Mutating a minibinder against a Clostridium phosphoesterase

The target, a Clostridium phosphoesterase or one domain of it: MIISVMSDTHLSKHYIKKACSNLTNVDVLIHLGDNVQDIDEIKKYYNGELIYIRGNCDDEKIPSEKTFLLGGKKFFITHGDRYGVKYSMMKLEYRAKELEADIVLFGHTHISQIDFNDGIWYINPGSVSYPRNASNSTAYIEIVDGEIHPKINNL

The starting binder, 66 residues long: SEDFADLDPEGQALVERLMSISTPENKKRMEMMAKQMKMSPAEKVQLAQVFLAEALEEQAEAAAAQ

Computed backbone of the complex, before any changes:
Amino acid sequence: MIISVMSDTHLSKHYIKKACSNLTNVDVLIHLGDNVQDIDEIKKYYNGELIYIRGNCDDEKIPSEKTFLLGGKKFFITHGDRYGVKYSMMKLEYRAKELEADIVLFGHTHISQIDFNDGIWYINPGSVSYPRNASNSTAYIEIVDGEIHPKINNL
Amino acid sequence: SEDFADLDPEGQALVERLMSISTPENKKRMEMMAKQMKMSPAEKVQLAQVFLAEALEEQAEAAAAQ
């Protein structure tokens, strides 16, 4: 199973096109917010399964986080702003443990990150259009034989 | 625009350069981000630098497609 993760696309048609240039084997695309309206642009390039949540710059009517099973793993996805991820991972880590998540996807910082801590993967794809101290990026997650293989894809 | 009036002269010159090559859509996008994210003057300079890099990539790709 192959999962593409995008966040903080901020209405950039240019970088969304680049981020979507090679999605032929992607089973699920996950967008972590900022901005959810970019789902309409993404749909020009990707017609598979889409899961999305709102960011801090999005309409409050859209759910800010979700949990679900995908590839036999428990995902917890959040934009991250409500857990103060710009300042500390502690609140997010507590929530992930409460939920018994295998994989946590978060954004908001505009800085790509892959960490493994206490049996839980923490993955931030960075920003598609407005990176802070890093390249424009997405994340890719492959789940094979019950093993999780995340990577950052620089655009 | 008034969203960038709080920049020093060097920052204002950067924004003026950017505005000279940006599409109307990208100008509105940058102004909206600066406002919605309540950016400081330093953050606005960083935003302008990122938008300038994007604009230059768009130009390079358009030239290569000819």
């Amino acid at each position: 199973m192959i999962i593409s993760v995008m966040s903080d696309t901020h209405l950039s048609k240019h970088y969304i096109k680049k981020a979507c240039s090679n999605l032929t084997n992607v089973d699920v695309l996950i967008h972590l917010g900022d901005n959810v309206q970019d789902i309409d642009e993404i749909k020009k390039y990707y017609n598979g399964e889409l899961i999305y949540i709102r960011g801090n710059c999005d309409d409050e009517k859209i759910p800010s986080e979700k949990t679900f099973l995908l590839g036999g793993k428990k995902f917890f996805i959040t934009h991250g702003d409500r857990y103060g991820v710009k300042y500390s991972m502690m609140k997010l880590e507590y929530r992930a443990k409460e939920l018994e998540a295998d994989i946590v996807l978060f954004g908001h910082t505009h800085i790509s990150q892959i960490d493994f801590n206490d049996g839980i993967w923490y993955i931030n794809p960075g920003s598609v259009s407005y990176p802070r101290n890093a390249s424009n990026s997405t994340a890719y997650i492959e789940i094979v034989d019950g093993e999780i293989h995340p990577k950052i894809n620089n655009l | 625009s008034e969203d960038f009036a709080d920049l020093d002269p060097e920052g204002q010159a950067l924004v003026e350069r950017l505005m000279s090559i940006s599409t109307p859509e990208n100008k509105k996008r940058m102004e909206m981000m600066a406002k919605q994210m309540k950016m400081s003057p330093a953050e606005k300079v960083q935003l302008a630098q990122v938008f300038l890099a994007e604009a230059l990539e768009e130009q390079a790709e358009a030239a290569a497609a000819q």

The target site comprises K13, H14, Y15 and K18 on a helix, and H10, L11, S12, H110, S129, Y130, P131 and R132 in loops. The binder faces it with helices 2 and 3 and the loop between them. Below, mutated residues always belong to the binder, and the residues they touch belong to the target. Nothing here is measured; every structure and outcome is a computed prediction.

In helix 3, Q46 grazes Y130 and R132, and E58 rests against H14. Do Q46→Y and E58→M loosen the binder's predicted hold?

Prediction: No, the hold becomes firmer, and this mutant becomes the best design so far. Y46 lies against Y130 and R132 and hydrogen-bonds to the P131 backbone, while M58 still meets H14. The aromatic ring probably fills space that glutamine leaves open, though either mutation could contribute.

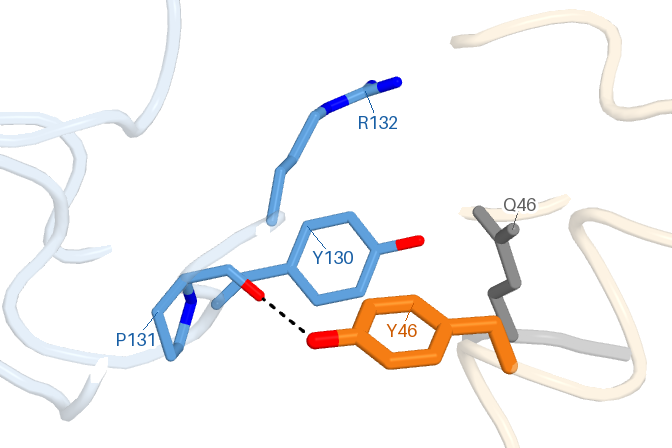
Q46→Y beside target Y130, P131 and R132, with the old side chain gray, the new one orange and target residues blue. Here and below, any dashes link polar atoms that lie close in one sampled model; the text goes by what most predictions agree on, which may be fewer bonds.

Consider Q36→M with V50→L. Q36 in helix 2 brushes C57, and V50 in helix 3 sits against Y130. Does the pair raise, lower or preserve modelled binding?

Prediction: It lowers it sharply, and the binder cannot be placed reliably. The larger leucine may crowd Y130, but its effect is not separated from the methionine's.

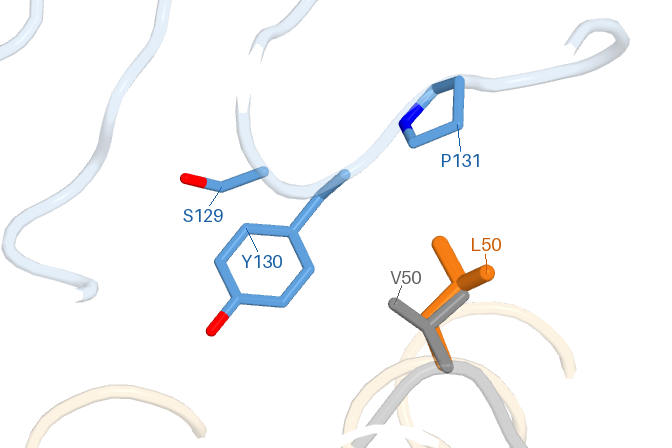
V50→L beside target S129, Y130 and P131.

L18 in helix 1 has no lasting target contact, and A53 in helix 3 just reaches Y15. What do L18→V and A53→V do to predicted affinity?

Prediction: They raise it, and both are carried forward. V18 remains away from the target and V53 still only skims Y15, so the contacts do not explain the gain.

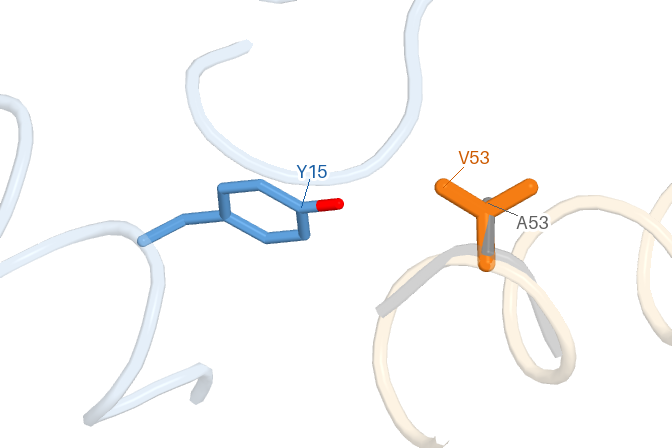
A53→V beside target Y15.

Q36 now has no consistent partner, and E61 in helix 3 lightly touches H14 and K18. Do Q36→L and E61→D make the modelled association less stable?

Prediction: Yes, far less stable, with no dependable arrangement of the complex. Such faint contacts do not account for the loss. Both mutants with a hydrophobic residue at 36 fare badly, but each carries another change.

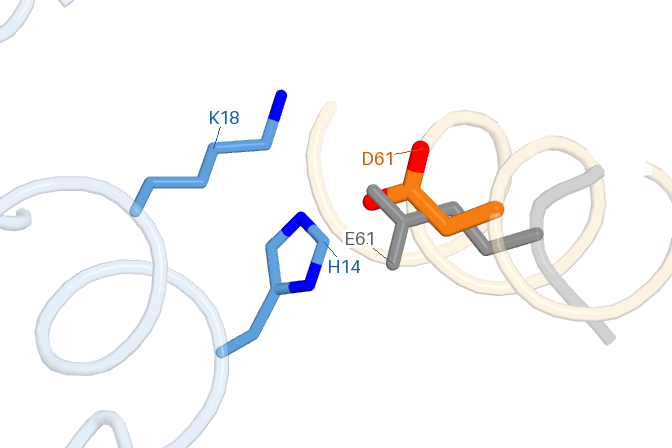
E61→D beside target H14 and K18.

M37 in helix 2 leans on H10, and E43 in helix 3 forms a salt bridge with R132. M37→G with E43→L: keep or toss, for predicted binding?

Prediction: Toss; binding worsens greatly, and the binder's position becomes uncertain. Glycine has no side chain to offer H10 and can loosen a helix, while leucine cannot pair with a charge. Either could be responsible.

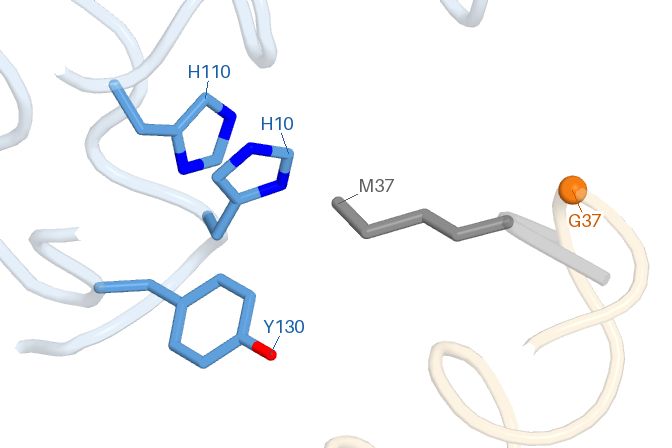
M37→G, overlaid on the earlier design's pose, with target H10, H110 and Y130.

In helix 3, E54 hydrogen-bonds to S12 and lies against H14 and Y15. E57 hydrogen-bonds to H14 and Y15, rests on Y15 and forms a salt bridge with K18. Do E54→S and E57→I reduce the expected hold?

Prediction: Yes, severely, and no clear binding geometry emerges. Serine is probably too short to stand in for glutamate, and the isoleucine side chain offers neither hydrogen bonds nor charge.

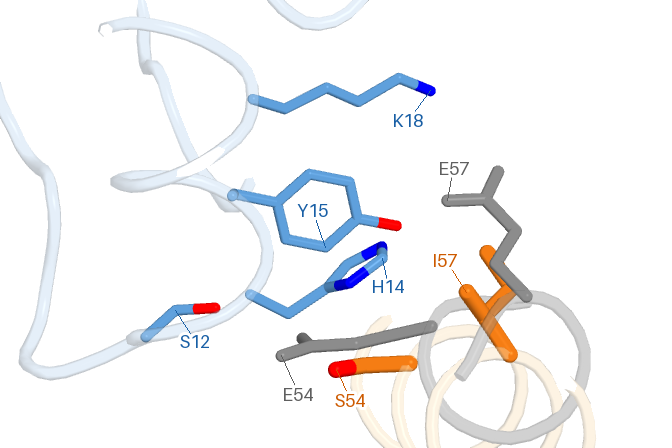
E54→S and E57→I beside target S12, H14, Y15 and K18.

Consider M39→I with M58→S. M39 reaches from the binder's loop to Y130, and M58 lies against H14. Does predicted binding rise, fall or hold?

Prediction: It falls steeply. I39 loses steady contact with the target, and S58 scarcely reaches H14. Binder M37 gains packing with Y130 and binder E57 with H14, without making up the loss. Methionine's reach may matter at either position.

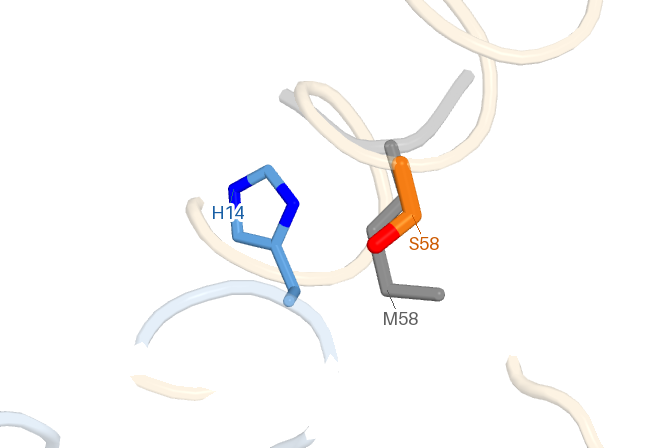
M58→S beside target H14.

R29 in helix 2 hydrogen-bonds to the H10 backbone and lies along L11 and S12, while E54 bonds to S12 and touches H14 and Y15. What do R29→H and E54→N do to computed affinity?

Prediction: They lower it greatly, leaving the complex poorly defined. Both replacements are polar but shorter, so they may fall short of the original hydrogen-bond partners.

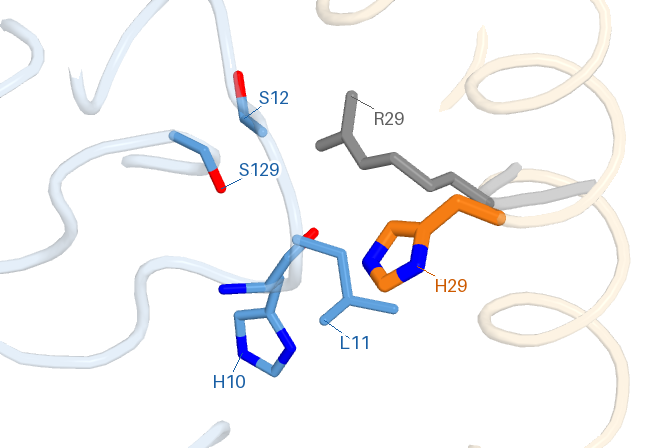
R29→H, overlaid on the earlier design's pose, with target H10, L11, S12 and S129.

E54 hydrogen-bonds to S12 and, like M58, touches H14. Do E54→Q and M58→E destabilize the modelled association?

Prediction: Yes, by a wide margin. Q54 still meets H14 and Y15 but loses the bond to S12, and E58 stays against H14. Binder E57 loses its packing with Y15, while binder M37 gains contact with Y130. S12 may prefer a carboxylate to an amide, though restoring the starting glutamate at 58 could also be costly.

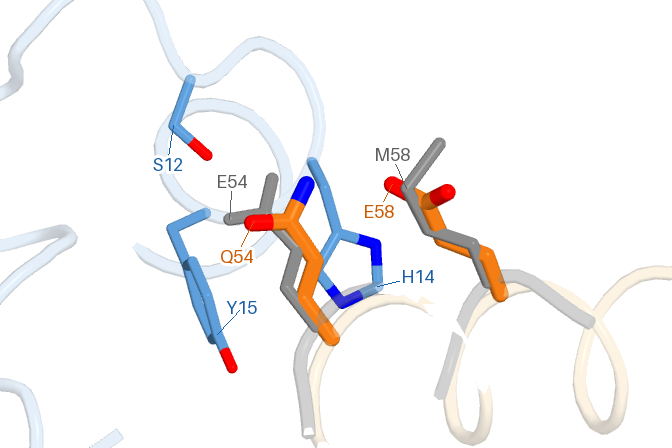
E54→Q and M58→E beside target S12, H14 and Y15.

M39 rests on Y130 and M58 on H14. M39→W with M58→H: keep or toss, for expected binding?

Prediction: Toss; binding is much worse, with no trustworthy placement. Rigid rings may fit these aromatic partners less readily than flexible methionines do.

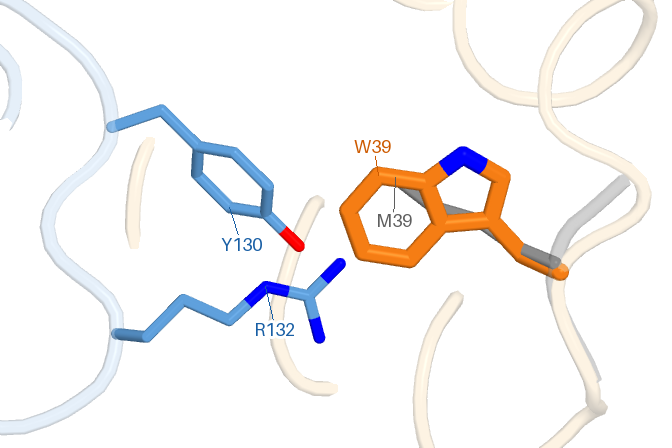
M39→W, overlaid on the earlier design's pose, with target Y130 and R132.

M37 contacts H10, and E43 pairs with R132. Do M37→E and E43→D weaken the predicted hold?

Prediction: Yes, the hold is reduced. D43 keeps the salt bridge, but E37 no longer engages the target steadily. A charged side chain seems a poor substitute for methionine against H10.

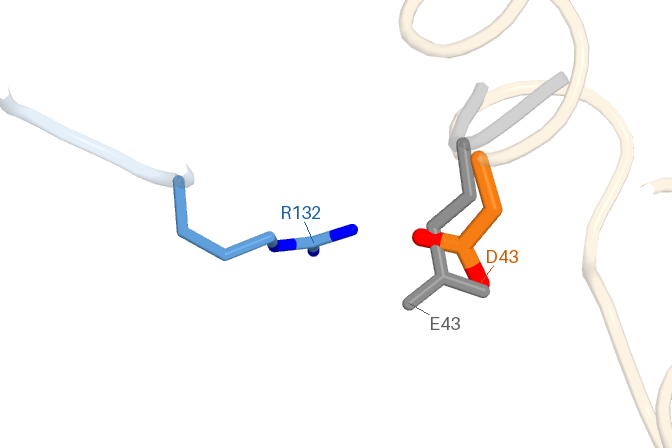
E43→D beside target R132.

Consider D8→S with E43→D. D8 lies in a loop with no regular target contact, and E43 pairs with R132. Do these raise, lower or preserve modelled binding?

Prediction: They roughly preserve it, and neither is carried forward. S8 stays off the target, and D43 again bridges to R132. Either acid appears adequate at 43, which points to M37→E as the likely liability in the previous mutant.

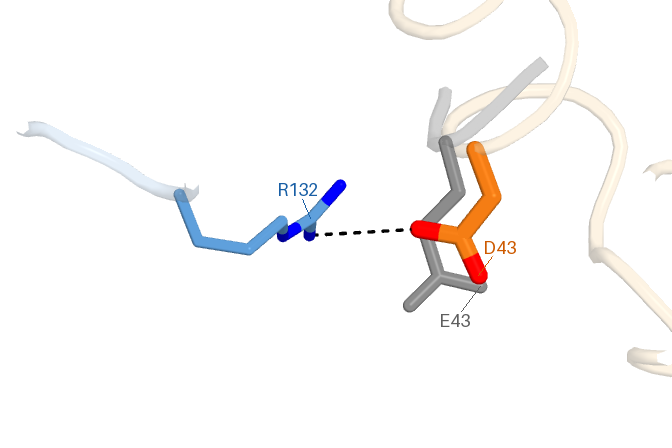
E43→D with target R132.

Y46 lies against Y130 and hydrogen-bonds to the P131 backbone, while M58 touches H14. What do Y46→D and M58→T do to expected affinity?

Prediction: They lower it drastically, and where the binder sits is unclear. Aspartate lacks tyrosine's ring and reach, and threonine is shorter than methionine, so packing probably suffers at both ends of the site.

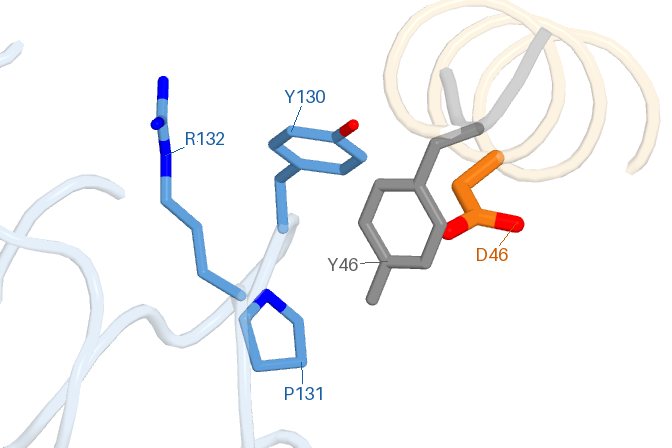
Y46→D beside target Y130, P131 and R132.

R29 bonds to the H10 backbone and runs along L11 and S12, and L47 in helix 3 presses on Y130. Do R29→I and L47→M make the predicted complex less stable?

Prediction: Yes, much less, with no reliable binding mode. Isoleucine cannot donate arginine's side-chain hydrogen bond, a plausible cause, although methionine may also disturb the fit around Y130.

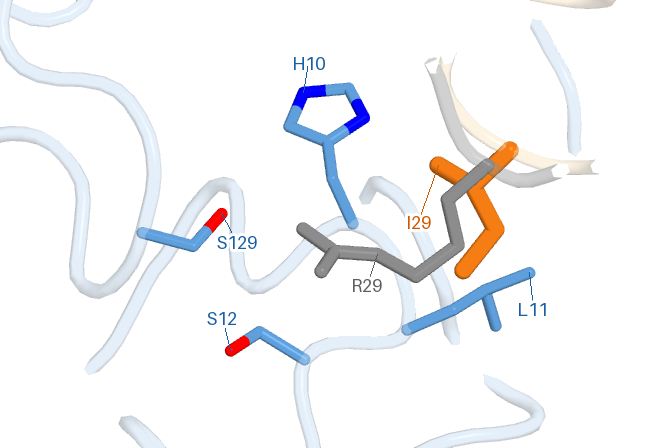
R29→I, overlaid on the earlier design's pose, with target H10, L11, S12 and S129.

M37 meets H10, and M58 meets H14. M37→I with M58→V: keep or toss, for computed binding?

Prediction: Toss; binding worsens. V58 still touches H14, and binder E57 gains packing there, but I37 loses H10. Since glutamate loses it too, position 37 may need a side chain that is both long and nonpolar.

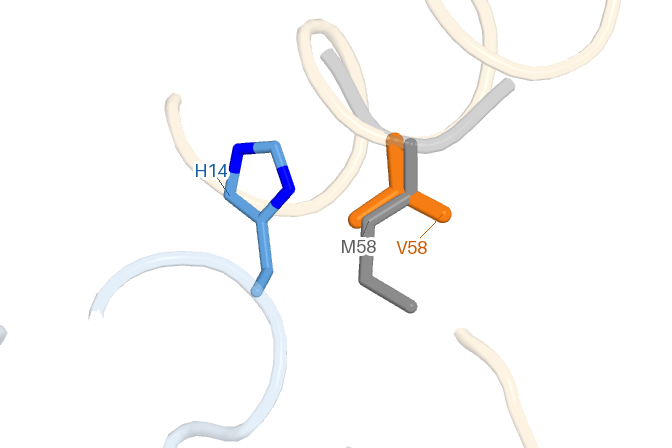
M58→V beside target H14.

M39 sits on Y130, and E43 bridges to R132. Do M39→I and E43→Y loosen the modelled hold?

Prediction: Yes, greatly, and the binder finds no well-defined position. Tyrosine cannot form the salt bridge, and I39 loses Y130 in an earlier mutant, so both mutations may contribute.

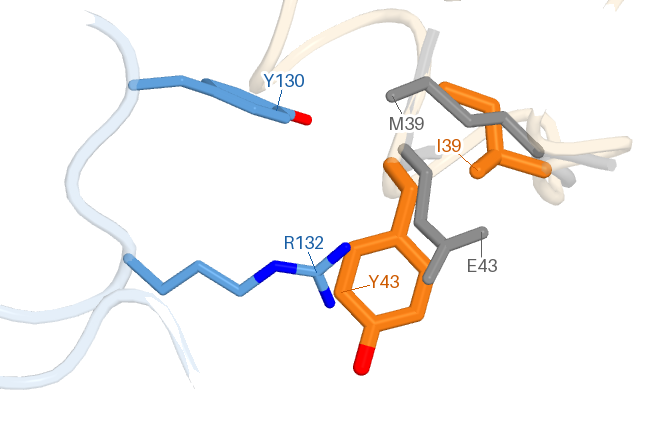
M39→I and E43→Y beside target Y130 and R132.

Consider L47→P with E57→Q. L47 contacts Y130, while E57 hydrogen-bonds to H14 and Y15 and pairs with K18. Does predicted binding rise, fall or hold?

Prediction: It falls a long way, and the complex cannot be modelled with confidence. Proline likely distorts helix 3, and glutamine lacks the charge that complements K18.

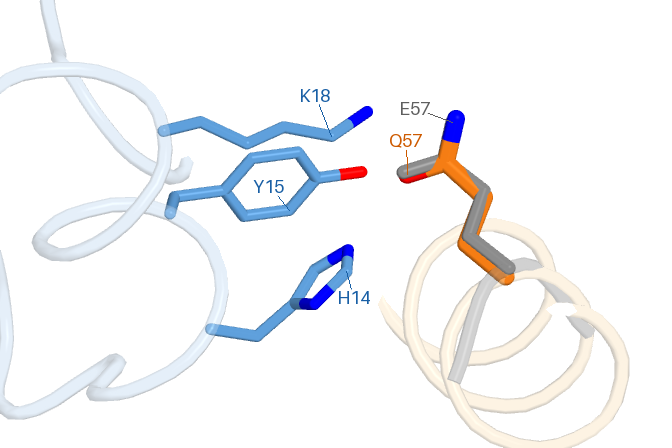
E57→Q, overlaid on the earlier design's pose, with target H14, Y15 and K18.

The best design overall carries L18→V, Q46→Y, A53→V and E58→M. It is predicted to bind far better than the start, through a confidently modelled interface.

Its sequence: SEDFADLDPEGQALVERVMSISTPENKKRMEMMAKQMKMSPAEKVYLAQVFLVEALEMQAEAAAAQ

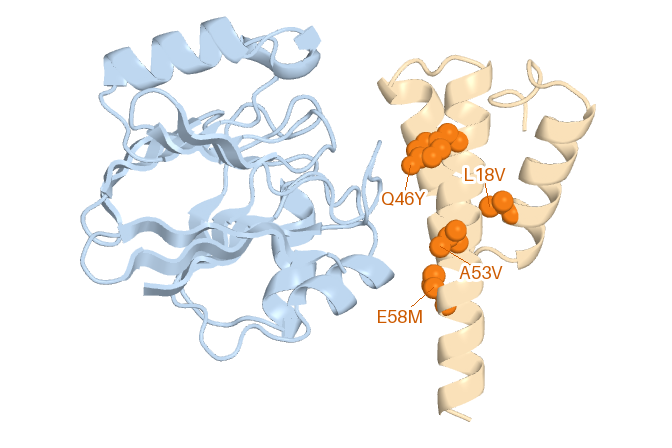
The whole final complex, with the target pale blue, the binder pale orange and side chains that differ from the start as orange spheres.

The predictions favor a binder that surrounds target Y130 with M33, M39, Y46, L47 and V50, with Y46 also bonding to the P131 backbone, and that lays long, nonpolar M37 against target H10. Around that packing they favor complementary polar groups: binder R29 for the H10 backbone, E25 for K13, E54 for S12, E57 for H14, Y15 and K18, and either acid at 43 for R132. Binder M58, V18 and V53 accompany predicted gains, though their individual shares are unknown.

The predictions disfavor neutralizing the acids at 43, 54 and 57, shortening R29 or Y46, exchanging the methionines at 37, 39 and 58 for short, branched or ring-bearing residues, enlarging V50, making 36 hydrophobic and putting proline in helix 3. Because the mutations come in pairs, each of these preferences remains an inference.